Researcher: The target is a protein from Sanghuangporus baumii with a fungal-type protein kinase domain, and the sequence may cover just one domain. Its site is mostly helical, with aromatic and aliphatic side chains bordered by acidic residues and loops. We start from a 77-residue minibinder with two helices.

Target: MAIDLLEKETPLHRERFDWESFFYVICWTGTHYSNGVEIKTNALKTWDTDDDGTLSEVKQSVLFGVSRPNLRIRFTDFYKPLISSWIDDMQSMFLAADQARKKFVHAKAANPEEDTLGFYETLGGHVTWDKVWKILKN

Starting binder: SESEEFMEEIKEKASEIMKKHQKQLDYYKKKYAELKQNPDEGSEEKIEEVLEEIRDLRKDFRKQLRELMKDVARRYQ

Here is the predicted structure of the unmutated complex.
């Protein structure tokens, strides 16, 4: 029934993008505002052009903390506490989710008839409202 | 500190936006599942309408989060 969703047109990709959107907004604010005033910077400018189903190398490096030293340099002083409070934990969550996605893609390639319906909703349970909510409450 | 007050305000206000978004998304996800379960001649058009509503919810969610962050950032000068 609902499990007959086609992979390319499924709404399952949307929950992941909600969390990526929130993460992007936090990072964009932390790099683009100083003392309540928007500053001129080229931080994160390639992030906002992605479609819903695609992870670029730039987006992956920010989501997974590979470019964390560069992100920390670009954060203005007022917002640097967000890095240790929220950003680190969200990046760990996204990294775990991406590892699960890679394993899932490999398993699907070996068994193309495998059902994908439940996996993409939360990337195997790694990106959920509950987990993000716990990060924000800390 | 001001940064701690910023973080607490964002936690409180973002949680309300996220909870509202989740409720709206769940409503349309259920609608989508019902349409797939009981297909009829008009179901494909109705499915497309539901998918469009979901796309609009995501755009609205991003807009609300961006406006929240801008508003709070401006107040913590």
């Amino acid at each position: 029934m609902a499990i007959d969703l086609l992979e390319k047109e499924t709404p399952l990709h949307r929950e992941r993008f909600d969390w990526e959107s929130f993460f992007y907004v936090i990072c964009w604010t932390g790099t683009h505002y100083s003392n309540g005033v928007e500053i001129k910077t080229n931080a994160l400018k390639t992030w906002d052009t992605d479609d819903d189903g695609t992870l670029s190398e730039v987006k992956q490096s920010v989501l997974f903390g590979v470019s964390r030293p560069n992100l920390r340099i670009r954060f203005t002083d007022f917002y640097k506490p967000l890095i240790s409070s929220w950003i680190d934990d969200m990046q760990s969550m996204f990294l775990a989710a991406d590892q699960a996605r890679k394993k899932f893609v490999h398993a699907k390639a070996a068994n193309p008839e495998e059902d994908t319906l439940g996996f993409y909703e939360t990337l195997g349970g790694h990106v959920t409202w509950d987990k993000v909510w716990k990060i924000l409450k800390n | 500190s001001e940064s701690e007050e910023f973080m607490e305000e964002i936690k409180e206000k973002a949680s309300e936006i996220m909870k509202k978004h989740q409720k709206q998304l769940d409503y349309y996800k259920k609608k989508y599942a019902e349409l797939k379960q009981n297909p009829d001649e008009g179901s494909e058009e109705k499915i497309e309408e539901v998918l469009e509503e979901i796309r609009d919810l995501r755009k609205d969610f991003r807009k609300q989060l961006r406006e929240l962050m801008k508003d709070v950032a401006r107040r913590y000068q």

Modeller: Every structure and outcome here comes from prediction, with no experimental confirmation. The binder's first helix lies along target F78, L82, W86, W129 and W133, and its second crosses target D18, F22, V25 and T29. Each variant is compared with the incumbent, the best design so far.

Researcher: Take F61->Y, L65->F and R74->Q. Binder F61 grazes target D18, L65 rests against target F22 and V25, and R74 brushes target G36. Claim: variant and incumbent are predicted to bind about equally. True or false?

Modeller: False; the variant is predicted to bind worse. Its placement is uncertain, so new contacts can't be read. A ring at 65 may crowd the target, but the edits aren't separated.

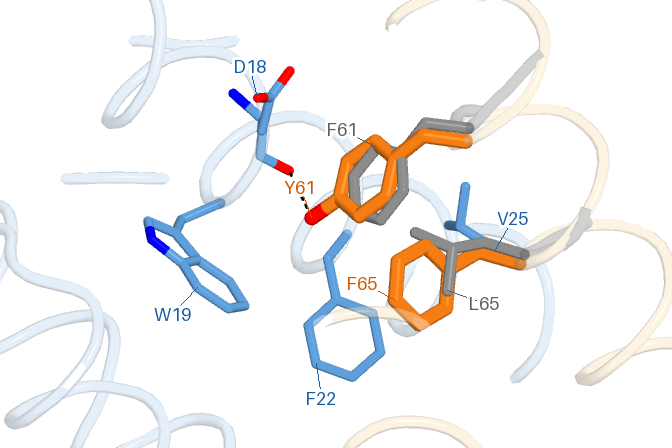
L65->F and F61->Y near target D18, W19, F22 and V25, with old side chains gray, new ones orange and target residues blue. The close-ups each come from a single predicted structure, whose polar contacts are dashed; the description keeps to bonds found in a majority of the models.

Researcher: Next, E2->F and F61->K. Binder E2 has no lasting contact, and F61 just reaches target D18. Is predicted binding preserved?

Modeller: No, it's reduced, and no reliable pose emerges. Lysine might seem to suit an aspartate, but the ring it replaces may help support the binder's helices.

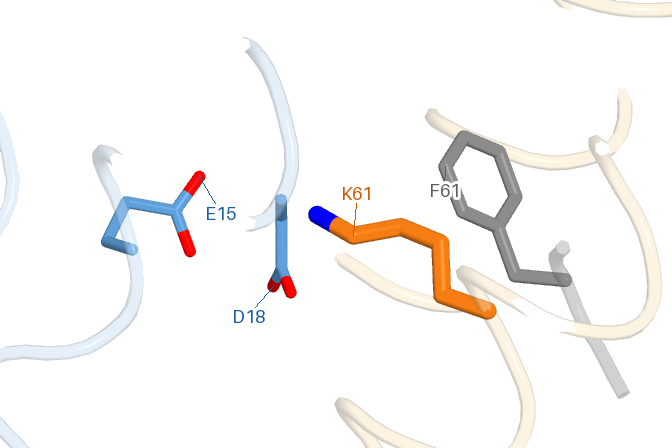
F61->K with target E15 and D18.

Researcher: Binder Y76 leans on target F78. True or false: Y76->M would cost some predicted binding.

Modeller: True, binding is lost in the prediction, and the docking is uncertain. This lone edit removes both a ring and a polar group, and either could matter.

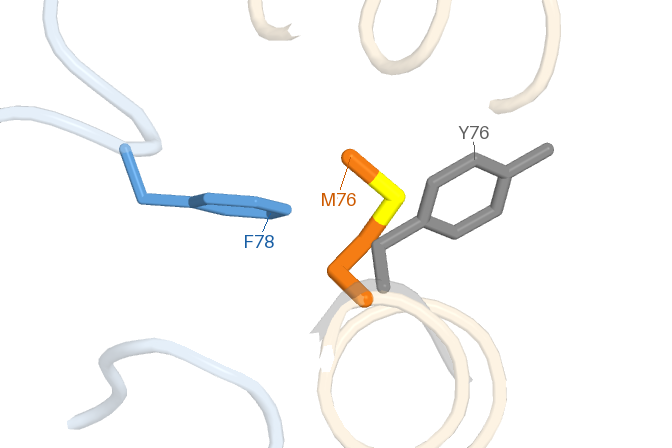
Y76->M beside target F78.

Researcher: Binder H21 touches and hydrogen-bonds to target D18, while R74 skims target G36. Does H21->R with R74->H help or hurt?

Modeller: Neither, as computed, though the pose is too doubtful to show whether arginine takes over the bond. The incumbent stays.

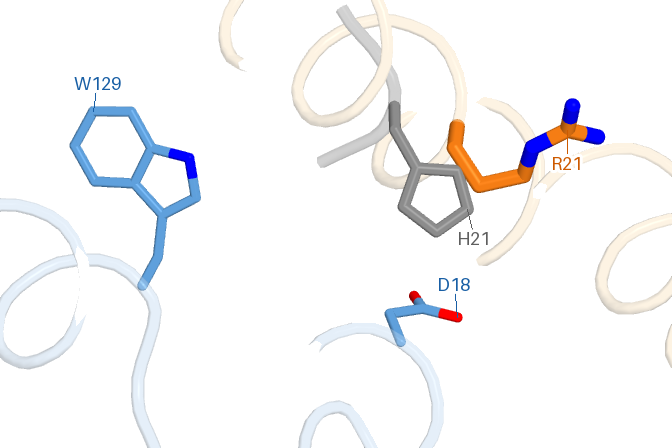
H21->R with target D18 and W129.

Researcher: Now R55->Q and R58->K. Binder R55 has no regular partner, while R58 forms a salt bridge with target D18 and a hydrogen bond to the backbone of target R14. Upgrade or downgrade?

Modeller: A predicted downgrade, without a dependable pose. Lysine keeps the charge, but perhaps can't bridge both partners as arginine's broad guanidinium group does. The edit at 55 may also contribute.

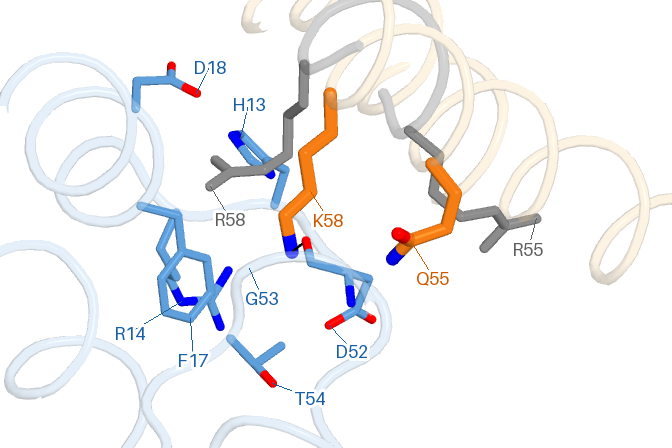
R58->K and R55->Q near target H13, R14, F17 and D18.

Researcher: Binder M69 lies against target T29. Claim: M69->W leaves modelled binding about the same.

Modeller: False; it is modelled as worse, with no clear placement. A rigid indole probably fits poorly where flexible methionine can adapt to the surface.

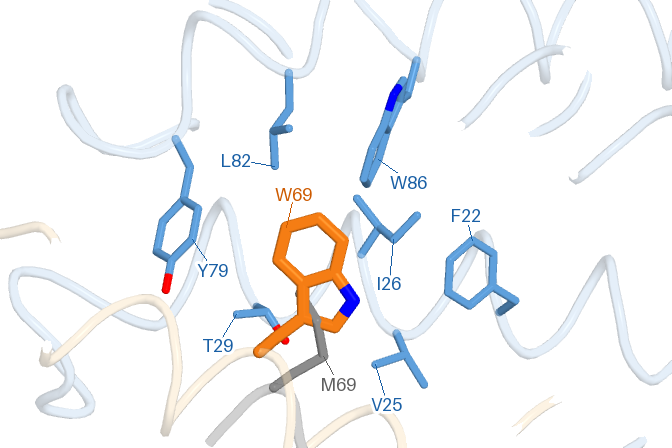
M69->W among target F22, V25, I26, T29, Y79 and L82.

Researcher: Consider S15->N and R55->G. Binder S15 meets target W133, and R55 has no steady contact. Is binding expected to be preserved?

Modeller: No, it's expected to fall, and the pose is unresolved. Both residues favor helices less than those they replace, so the binder's shape may suffer.

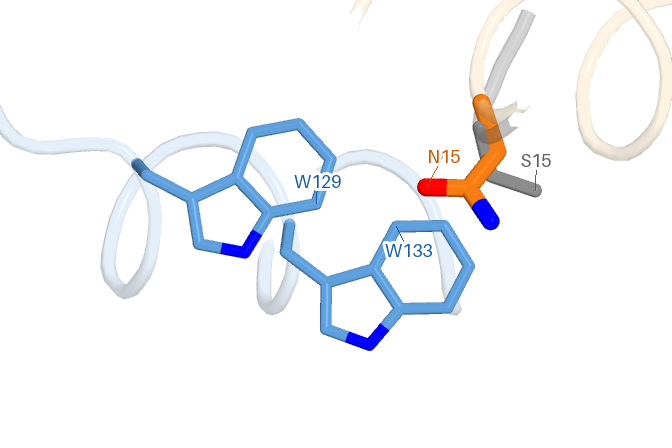
S15->N with target W129 and W133.

Researcher: Then A14->W, Q37->R and R58->Q. Binder A14 grazes target F22, Q37 has no settled partner, and R58 holds target D18 and the R14 backbone. True or false: these cost predicted binding.

Modeller: True, and the variant can't be placed reliably. Glutamine can't form a salt bridge, and tryptophan needs far more room than alanine. Either could be responsible.

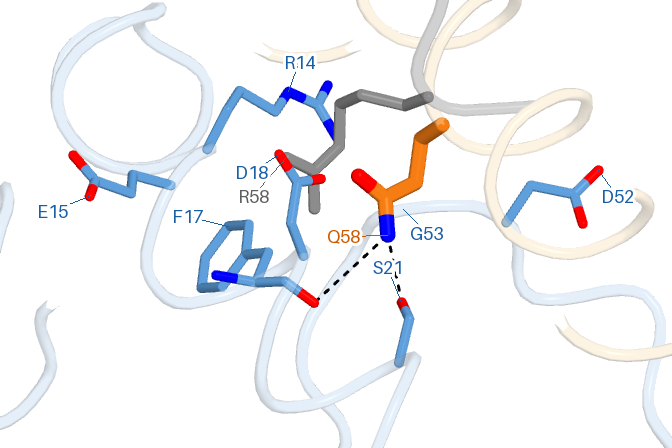
R58->Q near target R14, E15, F17 and D18.

Researcher: Binder E2 is free of the target, L51 touches target P11, and Y76 touches target F78. Do E2->D, L51->R and Y76->F help or hurt?

Modeller: They hurt in the prediction, leaving the pose uncertain. A charge replaces a nonpolar contact with proline and position 76 loses its hydroxyl, but I can't divide the blame.

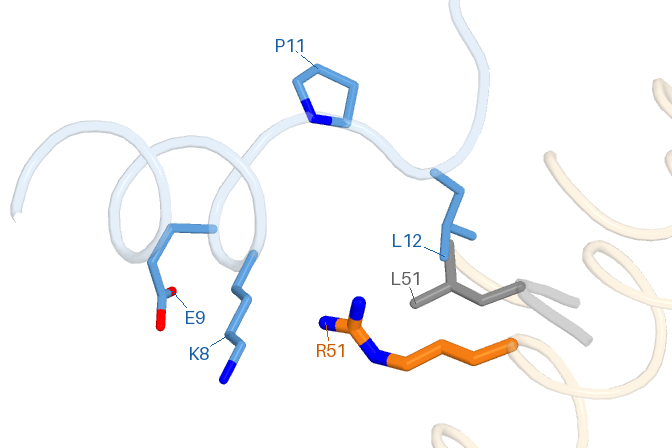
L51->R near target K8, E9, P11 and L12.

Researcher: What about E2->R and Y32->F? Binder E2 lacks a partner, and Y32 sits against target P11. Upgrade or downgrade?

Modeller: Neither; a sideways move in predicted binding. Binder R2 stays unengaged and F32 keeps the proline contact, suggesting the ring suffices there. Binder M7 gains target P81 and R58 lies closer against target D18, while K11 loses target L136. The incumbent stays.

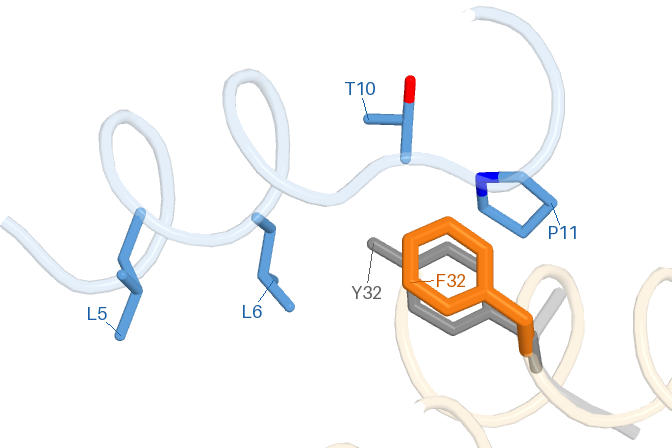
Y32->F with target L5, L6, T10 and P11.

Researcher: Take R58->D, F61->Y and Q77->I. Binder R58 pairs with target D18 and the R14 backbone, F61 brushes that same aspartate, and Q77 touches target N35. Claim: predicted binding is about equal.

Modeller: False; it is computed to be worse, with no trustworthy pose. Aspartate at 58 would face another negative charge, making repulsion plausible, though the other edits may contribute.

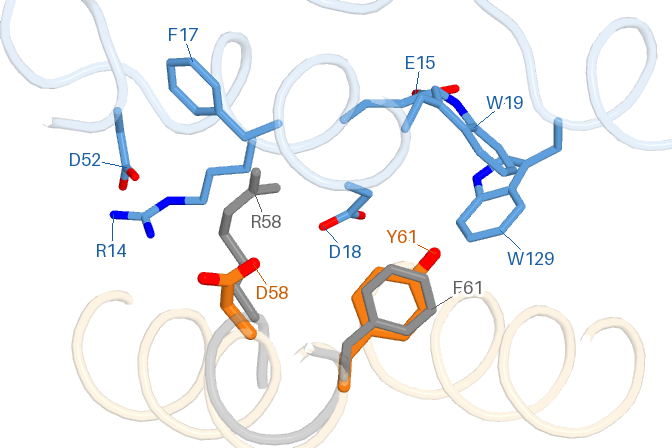
R58->D and F61->Y laid onto the incumbent's pose, near target R14, E15, D18 and W19.

Researcher: Now Q37->T and R58->Y. Binder Q37 makes no lasting contact, and R58 has its salt bridge and backbone bond. Is modelled binding preserved?

Modeller: No, it's reduced, and the placement is unclear. Lysine, glutamine, aspartate and tyrosine at 58 all appear in poorer variants. None comes alone, but the pattern suggests arginine matters.

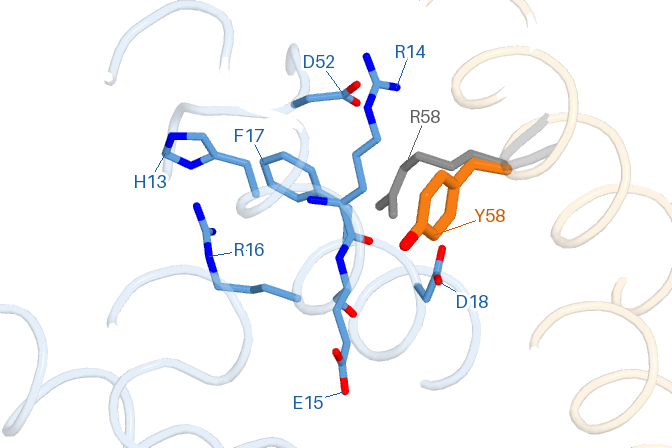
R58->Y laid onto the incumbent's pose, near target H13, R14, F17 and D18.

Researcher: And Y76->F alone, where the tyrosine contacts target F78? True or false: it costs predicted binding.

Modeller: True, and the pose is uncertain. Only the hydroxyl is removed, and methionine also fares worse, so this position may prefer some polarity. The known contact doesn't explain why.

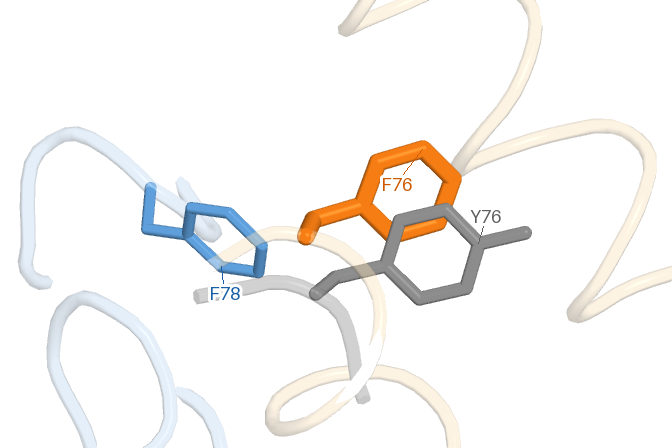
Y76->F beside target F78.

Researcher: Next come Q22->H, K29->R and Y76->N. Binder Q22 touches and hydrogen-bonds to target W129, K29 forms salt bridges with target E15 and E121, and Y76 meets target F78. Help or hurt?

Modeller: They help greatly in the prediction, and this becomes the incumbent. Binder H22 hydrogen-bonds to target E15 and nestles against target W19 and W129. R29 keeps the bridge to target E121 and bonds to the target's H13 backbone, while N76 still touches target F78.

Elsewhere, binder M7, A14 and H21 gain target P81, W86 and W19 respectively, while I10, K11 and L65 lose target W86, L136 and V25. Histidine plausibly suits a spot offering both aromatic rings and an acid, but the credit belongs to the edits jointly.

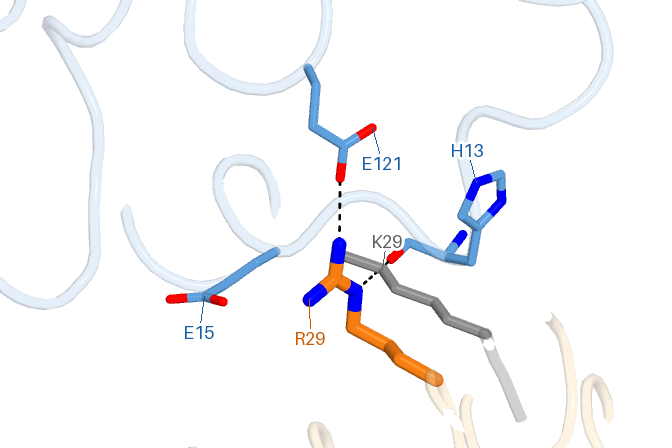
K29->R with target H13, E15 and E121.

Researcher: On that incumbent, take D26->Q and Q77->N. Binder D26 has no steady partner, while Q77 touches target N35 and bonds to its backbone. Upgrade or downgrade?

Modeller: A predicted upgrade, and both edits carry forward. Binder N77 loses its hold, and Q26 only grazes target E15, but H22 now lies against that glutamate and R58 against target H13. Removing a negative charge near the glutamate may be what helps, though it isn't isolated.

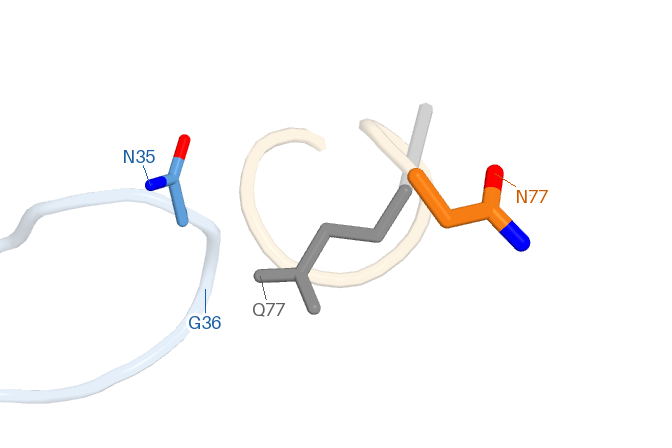
Q77->N with target N35 and G36.

Researcher: Binder L65 rests on target F22. Claim: the L65->K variant and the incumbent are predicted to bind about equally.

Modeller: False; the variant is predicted to bind far worse. Lysine hydrogen-bonds to target S21 and touches target F22 and V25, but the pose shifts. Despite some new contacts, binder Y32 and I54 lose target H13, and R58 loses its bond to the target's L12 backbone. A longer, charged side chain probably sits badly on this nonpolar patch.

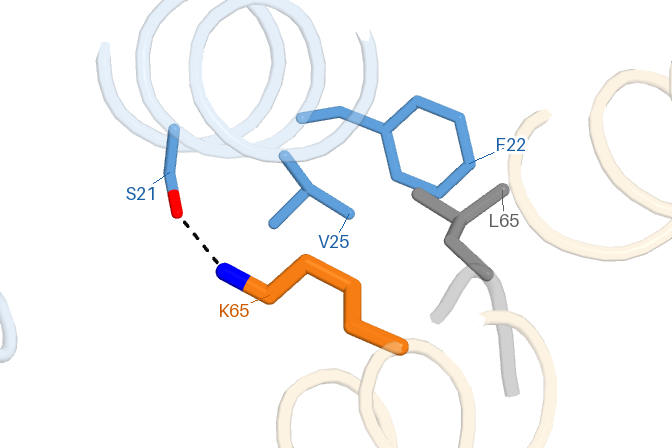
L65->K with target S21, F22 and V25.

Researcher: Now L25->H, L65->W and N76->I. Binder L25 touches target E15, L65 target F22, and N76 target F78. Is predicted binding preserved?

Modeller: No, it's sharply reduced. Binder H25 keeps its partner, W65 spreads over target F22, V25 and I26, and I76 moves to target N35 and G36. Binder R29, Y32 and L51 gain target L12, but Y32 loses target H13 and R58 its bonds to the target's L12 and R14 backbone. Bulk at 65 may pry the helix away, which would fit the phenylalanine variant too, though neither edit comes alone.

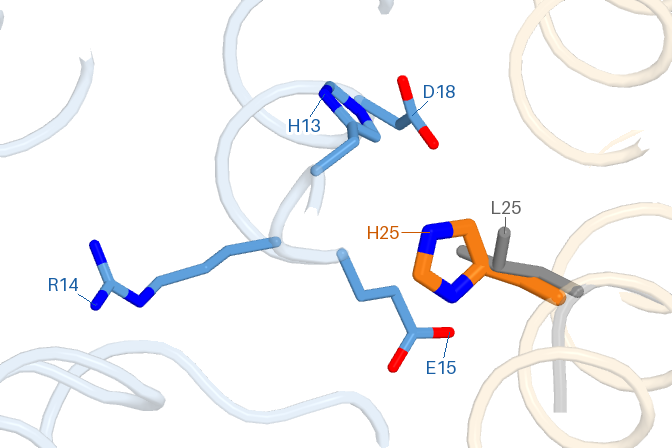
L25->H near target H13, R14, E15 and D18.

Researcher: Binder K11 lies along target L82 and W86 and hydrogen-bonds to the backbone of target N138. True or false: K11->L would cost predicted binding.

Modeller: True, by a large margin, and no reliable pose remains. Lysine seems to do two jobs, its hydrocarbon stem covering nonpolar residues while its amine reaches a polar partner. Leucine is shorter and can't make that bond.

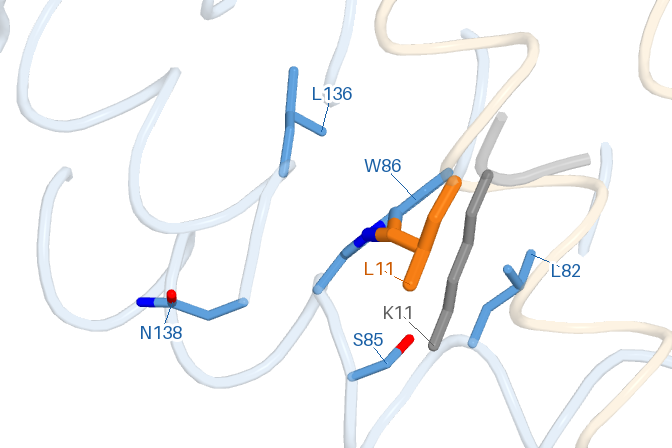
K11->L with target L82, S85, W86, L136 and N138.

Researcher: Binder K70 leans against target Y33. Does K70->I help or hurt?

Modeller: It helps in the prediction and is carried forward. Isoleucine keeps target Y33 and adds target G36. Binder K11 gains a hydrogen bond to target S85 and M69 reaches target L82, while F61 loses target W19 and R66 loses target V25. The lysine showed only nonpolar contact, so a compact hydrophobic side chain plausibly does that job better.

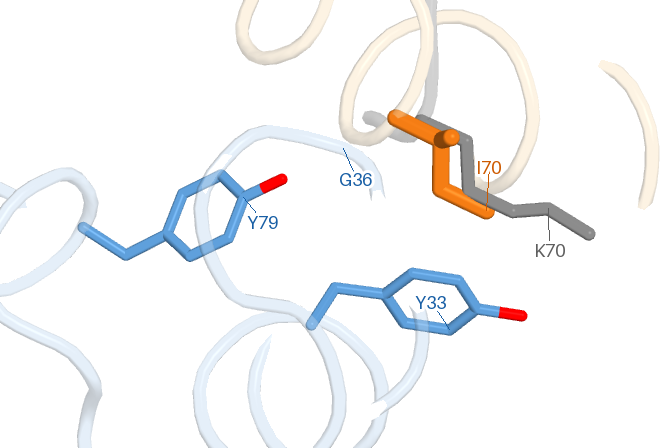
K70->I with target Y33, G36 and Y79.

Researcher: Which design comes out best overall?

Modeller: This one, carrying Q22->H, D26->Q, K29->R, K70->I, Y76->N and Q77->N. It is predicted to bind far better than the start, with a confidently modelled interface in which binder Q26 also hydrogen-bonds to target E15 and N77 touches target N35.

Final binder: SESEEFMEEIKEKASEIMKKHHKQLQYYRKKYAELKQNPDEGSEEKIEEVLEEIRDLRKDFRKQLRELMIDVARRNN

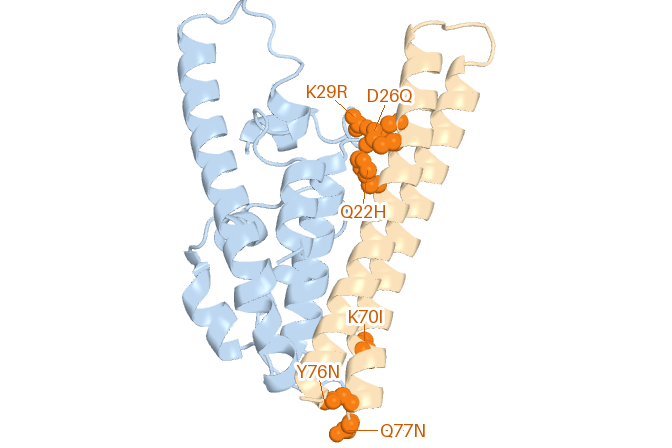
The final complex, with the target pale blue, the binder pale orange and side chains that differ from the start as orange spheres.

Researcher: So what does this target want from a binder?

Modeller: The predictions favor hydrogen-bond donors and positive charges facing its acidic residues and the neighboring loop. Binder R58 and H21 engage target D18, H22 and Q26 engage target E15, and R29 pairs with target E121. Both arginines also grip the loop's backbone. Support here comes from combined edits, so the individual shares are uncertain.

Across the nonpolar surface, they favor moderately sized hydrophobic side chains: binder M7 on target F78, P81 and L82, M18 among target W19, F22 and W129, L65 on target F22, M69 between target I26 and Y79, and I70 on target Y33. Position 11 suits lysine, with its long stem and polar tip, and position 76 seems to prefer some polarity.

The predictions argue against replacing binder R58, putting charge or extra bulk at 65, tryptophan at 69, leucine at 11, or a purely nonpolar residue at 76. They also caution against adding local contacts at the expense of the hold on the target's L12 to R14 loop.